Engineer: The target is an HxlR family transcriptional regulator from Actinomycetes: MMARKPPDTPDSAPAKTARTKTNRTDGTARTDRAASDWTDPDCPVARTLDLVGDRWSLLVIRDAMDGAASFTDFQRRTGIARNILTDRLRKLLTHGLLVQRPAPSGRRQEYVLTDAGRDLFPVILTLRQWGERHAFALGESHSVLLDRHGTPVPDLTPVGADGADLNSDTTHVQRAA

The starting design is a 71-residue minibinder: PLRFESNEEFRSYALYWISRYLDGDREEAAAELRALFRSATPEQRQIIENLAYDVFDDDDDVEAFLRRIAQ

This is the structural model for those sequences.
């Protein structure tokens, strides 16, 4: 009977993995597990953040769009600690933003964007736009997103039916019924 | 005895020691992983192998690692 010493330090506490059962019981009236699973169930922004609103998920998605596919690619590009990156990749798989496939060798795994994952491109683009305007000092250099012809990708700006730019002063949220 | 309530718990424990191995504590990590591998079920051994192919840079390094912990 060999009790190996358990892992120590915070990295050793993986148990908080999903084992945190919530009590949901059976047969009781709908104490609505769906509502308790989402921070704000009627808000698409809140649901998106529940899926990818941690520090790392969108960076992993960004790098997948730029050709990263292996675990070590993601680690090298992002600098994320292995235990955190493993957890994030598993969550992205569970959320249907990535799928895992064997590499041609058959032993390594590659992570590939799904259609839902690819649809995050405008989110990544607008995060970049905001960061370029507000997260760099004057004159500080930053990366540039280019199309296949080497031309900078233009800003994404919503416009109304009359062609005018939309902003928070000209829009409002209608709540779900 | 060291026991695991789920494959997820086992995976996290194995990843901890594999990371220690990669970060330079090779002798201690190899000893812990050898003991873990020896007592592991076939499914658990597959989890260790899959983790290694994920987190190592090179297939030759994975093969050397697996040989070392299987001793």

Where is the site?

Analyst: It spans the target's helical residues F71, T72, R76, R82, N83, T86, D87 and R90, loop residues R107 and R108, and strand residues Q109 and Y111. None of these binders has been made or tested, so structures and outcomes alike are predictions.

Engineer: Each step is compared with the best design so far, the reference. What happens with R11E, in the binder's first helix, where the arginine lies against target R90?

Analyst: The variant is a better predicted binder and becomes the reference. E11 forms a salt bridge with R90, and the pose shifts, bringing binder L15 against target R82. Replacing repulsion with attraction probably explains the gain.

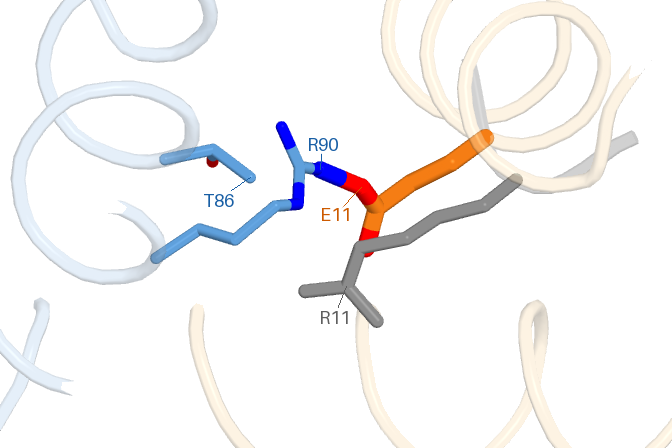
R11E near target T86 and R90, with the old side chain gray, the new one orange and target residues blue. Each close-up shows one of several predicted models, with close polar atoms joined by dashes; a bond that most other predictions lack is treated as absent in the text.

Engineer: One turn along, L15 touches target R82 and N83. What about L15I?

Analyst: Binding is more likely, by the model, so the change stays. Isoleucine keeps both contacts, while binder E11 now meets target T86, and binder Y13 and Y16 meet target P6. Its different branching may seat the helix better.

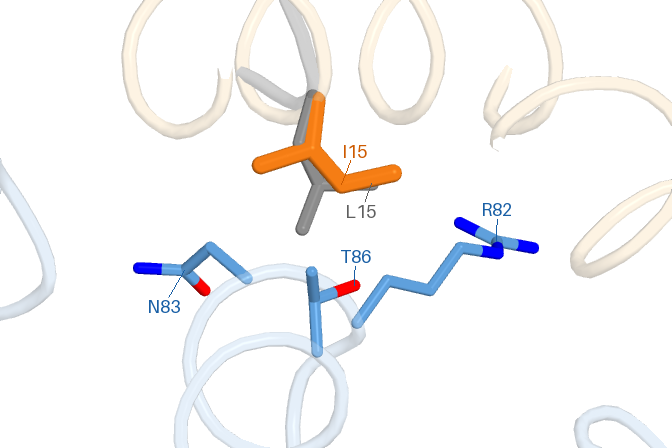
L15I with target R82, N83 and T86, the old binder overlaid on the new pose.

Engineer: In helix 3, D54 rests against target F71 and Y111, hydrogen-bonding to the latter. How does D54W fare?

Analyst: It is a far poorer predicted binder, with no reliable placement on the target. The bulky ring probably cannot fit where aspartate makes its hydrogen bond.

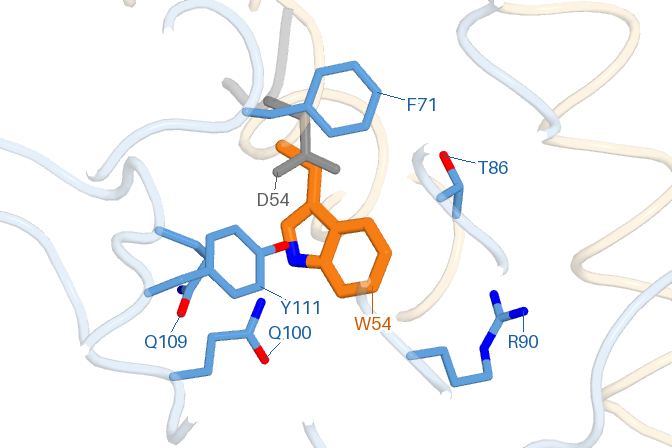
D54W with target residues including F71, Q109 and Y111.

Engineer: Take E5L/E8V/S19W/L51S. E8 touches target R90 and S19 hydrogen-bonds to target R82, while E5 and L51 graze target M2 and T86, respectively.

Analyst: By the model, this design is much less likely to bind, and its pose is uncertain. Crowding R82 or removing an acid near R90 could contribute, but the changes cannot be separated.

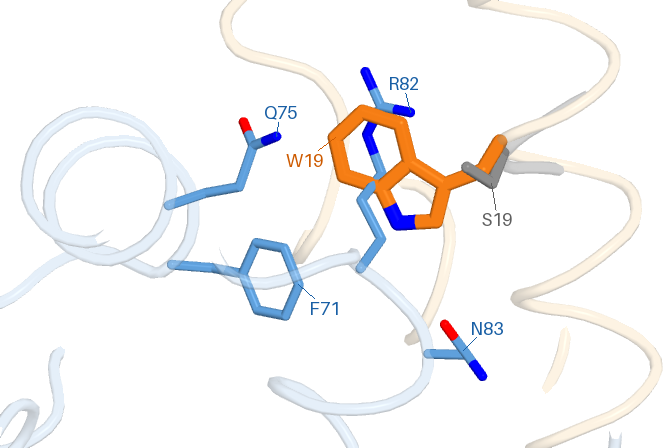
S19W overlaid on the earlier pose, with target F71, Q75, R82 and N83.

Engineer: And D54N, at the aspartate contacting target F71 and Y111?

Analyst: That gives a poorer predicted binder. N54 still touches F71 but loses Y111, hydrogen bond included. Since the size is similar, the carboxylate seems to matter, perhaps as the stronger acceptor.

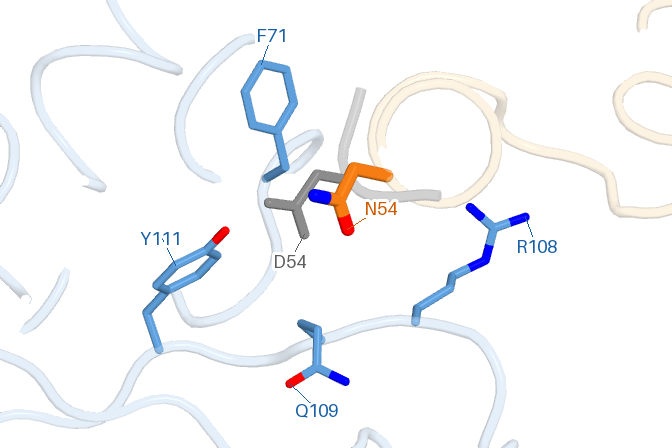
D54N with target F71, R108, Q109 and Y111.

Engineer: What does Y13M/I15R/F56W/D57Q do? Y13 touches target P6, I15 meets target R82 and N83, and loop residues F56 and D57 make backbone hydrogen bonds with target R108.

Analyst: It makes binding far less likely, by the model, and no dependable pose emerges. An arginine beside R82 may be repelled, though any of the four could be responsible.

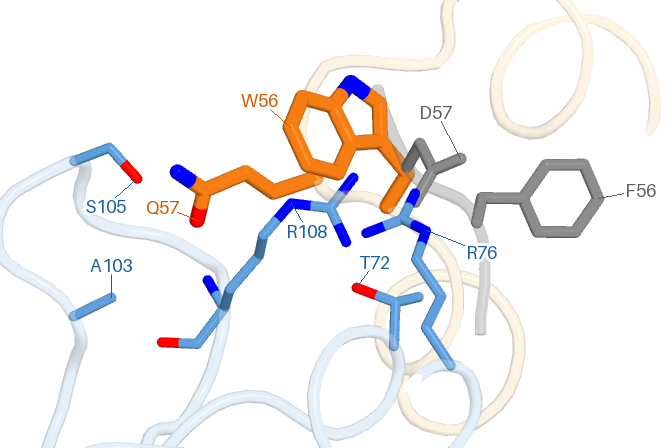
F56W/D57Q overlaid on the earlier pose, with target residues including T72, R76 and R108.

Engineer: E63, in helix 4, has no steady partner on the target. What about E63M?

Analyst: The result is a poorer predicted binder. M63 brushes target R107, the pose moves, and binder Y13 loses target P6. These contacts offer no clear explanation.

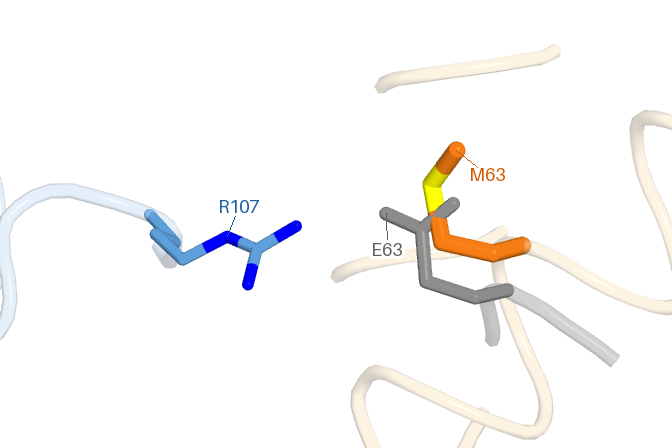
E63M with target R107.

Engineer: Consider E8D/F56M. E8 lies against target R90, and F56 has its backbone bond with target R108.

Analyst: This pair is more likely to bind, by the model, and is carried forward. D8 adds a salt bridge to R90, M56 keeps the backbone bond, and in the shifted pose binder D57 hydrogen-bonds to target T72. The new polar contacts plausibly help, but neither change can take sole credit.

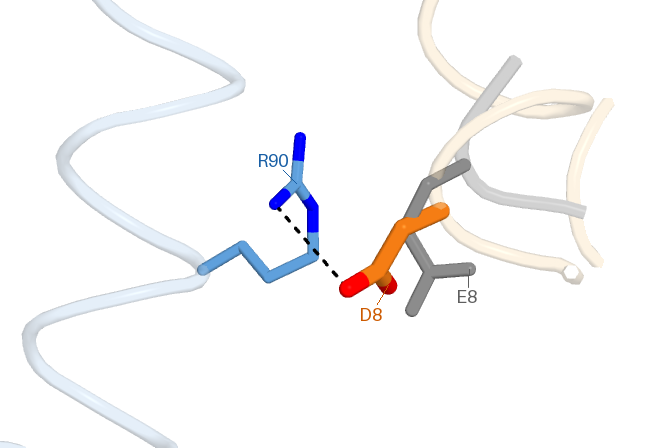
E8D with target R90.

Engineer: How about E11D/D58W? E11 touches target T86 and pairs with R90, while loop residue D58 only skims target R108.

Analyst: It is a much poorer predicted binder. D11 keeps the salt bridge but loses T86, and W58 still only skims R108. As the pose shifts, binder D54 loses packing against target Y111, and binder E63 loses a salt bridge it makes to target R107 in the current reference. Shorter reach at 11 or bulk at 58 might displace the binder.

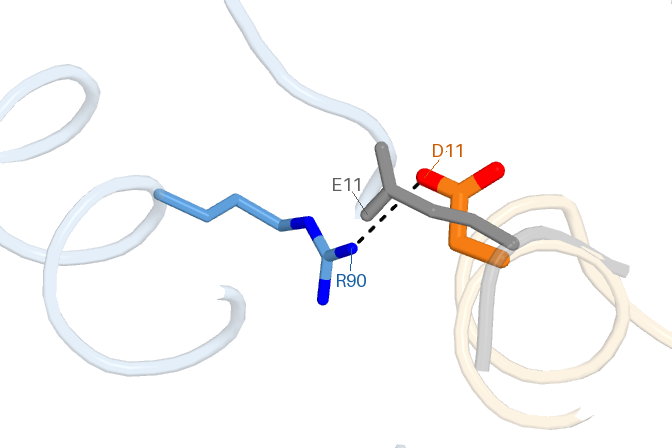
E11D with target R90, the old binder overlaid on the new pose.

Engineer: In P1G/L2P/S6T/S12D, the first three are loop positions without steady target contacts, and S12 in helix 1 lightly touches target R90. What follows?

Analyst: A better predicted binder, which becomes the reference. The pose shifts and D12 forms a salt bridge with R90, despite lying near the target's acidic D87. The loop positions still lack steady contacts, so the bridge is a plausible cause, though this step does not isolate it.

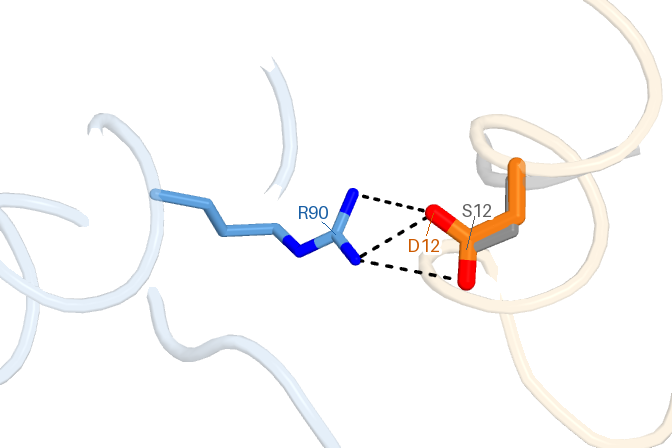
S12D with target R90.

Engineer: What of E11D/L51E/Y53M/D57N? E11 contacts target T86 and R90, and L51 grazes T86. Y53 lies against target R107 and R108, while D57 bonds with target T72, R76 and R108.

Analyst: The design is far less likely to bind, by the model, and cannot be placed reliably. Losing the D57 salt bridge to R76 or the ring at 53 may matter, among other possibilities.

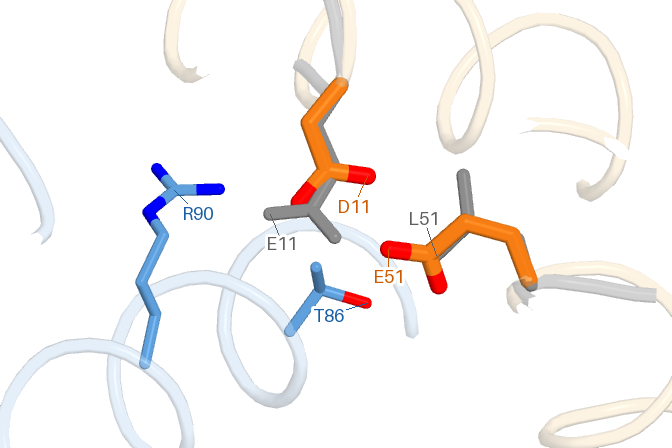
E11D/L51E overlaid on the earlier pose, with target T86 and R90.

Engineer: And Y53W alone? This helix 3 tyrosine lies along target R107 and R108, with a hydrogen bond to the first and a backbone bond to the second.

Analyst: It is about as likely to bind, by the model, so the reference stands. The pose shifts, and tryptophan keeps the packing and backbone bond without the hydrogen bond to R107. A broad aromatic face may be enough here.

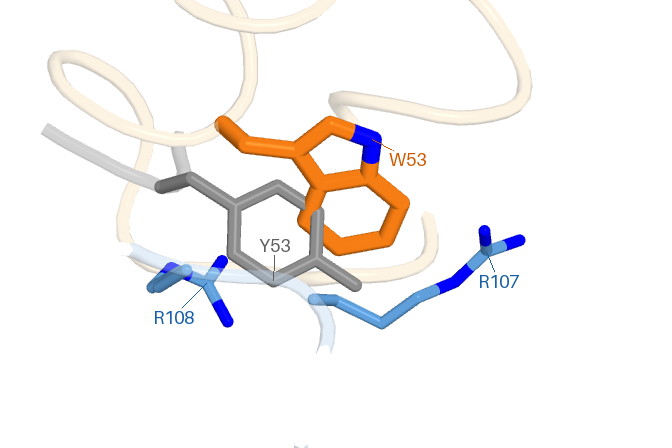
Y53W with target R107 and R108.

Engineer: Nearby, V55 sits against target F71 and R82. What does V55S do?

Analyst: It yields a poorer predicted binder. Serine makes only glancing contact with target F71, T72 and R82, and binder D54 loses packing against target Y111 as the pose moves. Valine's nonpolar bulk probably supports this patch.

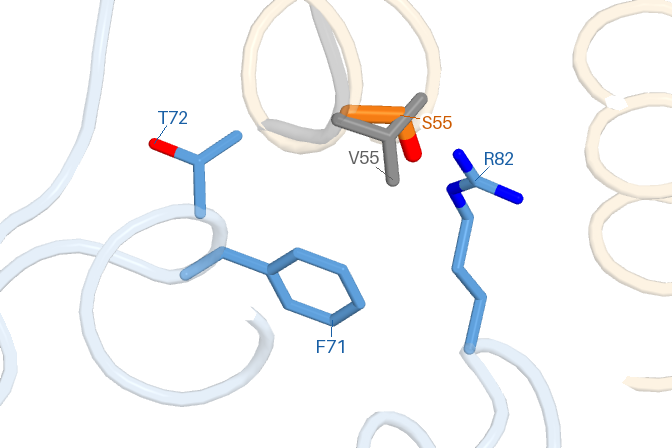
V55S with target F71, T72 and R82, the old binder overlaid on the new pose.

Engineer: Take Y53Q/D59Y. Y53 contacts target R107 and R108, and D59 in helix 4 forms a salt bridge with R108.

Analyst: Binding is much less likely, by the model, with no trustworthy pose. Both the ring at 53 and the charge at 59 are gone, and either loss could loosen the hold on the target loop.

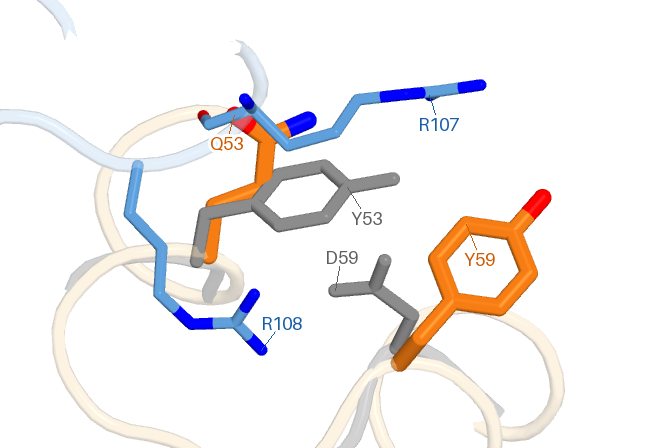
Y53Q/D59Y overlaid on the earlier pose, with target R107 and R108.

Engineer: What about S19K/Y53F, where S19 hydrogen-bonds to target R82 and Y53 to target R107?

Analyst: This is a far poorer predicted binder, and its placement is unresolved. Since tryptophan manages without the R107 bond, I suspect the lysine beside R82, but phenylalanine is not cleared.

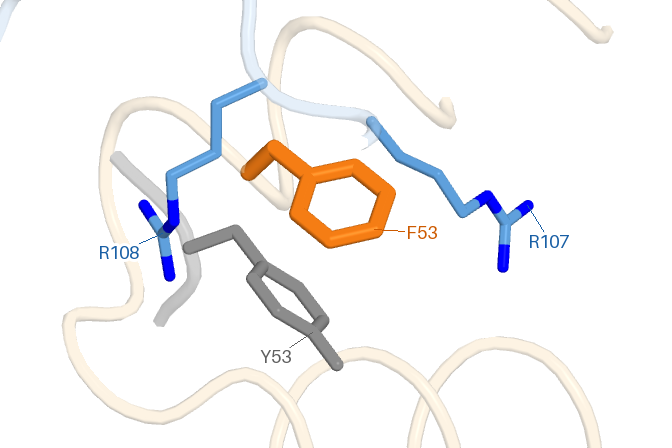
Y53F with target R107 and R108.

Engineer: Consider E11R/D23S/L51I/D57Y. The three acids pair with target R90, R82 and R76, respectively, and L51 brushes target T86.

Analyst: By the model, it is far less likely to bind, and no convincing pose appears. Removing three acidic partners and restoring a positive charge near R90 probably costs too much, though their shares are unknown.

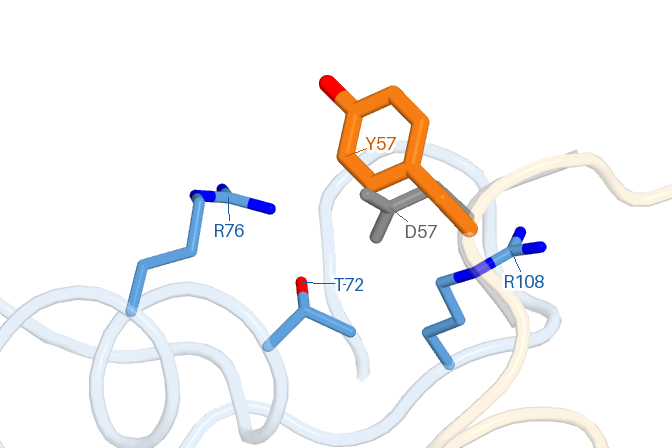
D57Y overlaid on the earlier pose, with target T72, R76 and R108.

Engineer: And Y53K, at the tyrosine against target R107 and R108?

Analyst: That is a much poorer predicted binder, with no reliable pose. Lysine removes the ring and brings positive charge toward two arginines, and both effects likely hurt.

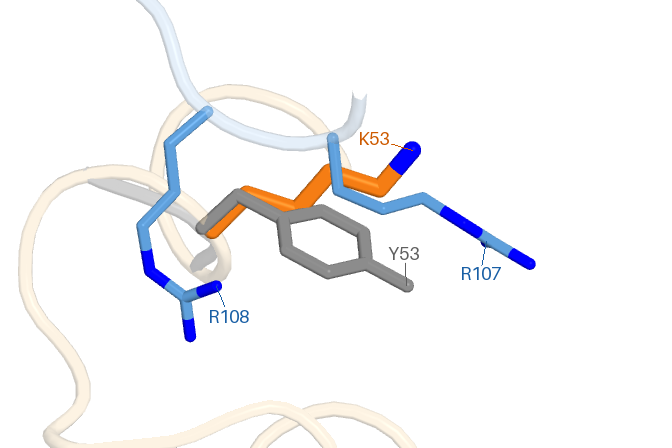
Y53K overlaid on the earlier pose, with target R107 and R108.

Engineer: Which design comes out best overall?

Analyst: The one carrying P1G/L2P/S6T/E8D/R11E/S12D/L15I/F56M, a far better predicted binder than the start, with a confidently modelled interface.

Its sequence is: GPRFETNDEFEDYAIYWISRYLDGDREEAAAELRALFRSATPEQRQIIENLAYDVMDDDDDVEAFLRRIAQ

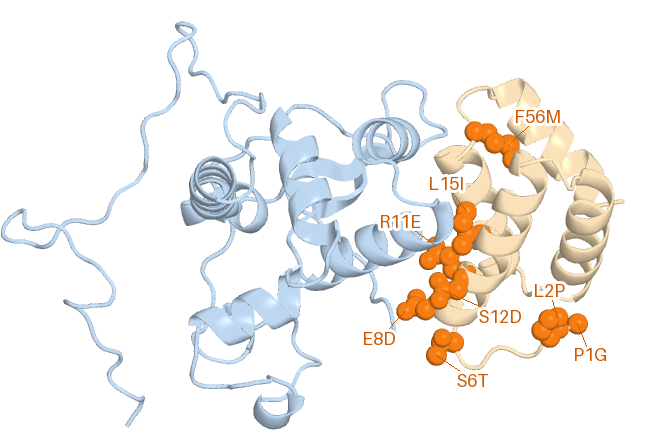
The final complex, with the target pale blue, the binder pale orange and side chains that differ from the start as orange spheres.

Engineer: What does this target want from a binder?

Analyst: The predictions favor acids facing its arginines: binder D8, E11 and D12 around R90, D23 at R82, D57 at R76 and D59 at R108. Some of that support comes only from combined changes.

They also favor nonpolar packing, with binder I15 against target R82, N83 and T86, and binder V55 against target F71 and R82. Binder S19 and L22 add further contact with R82. Position 54 prefers aspartate for its hydrogen bond to target Y111, and position 53 suits tyrosine or tryptophan against target R107 and R108.

They argue against positive charge at binder positions 11 and 53, a bulky ring or neutral amide at 54, a small polar residue at 55 and, for less clear reasons, methionine at 63.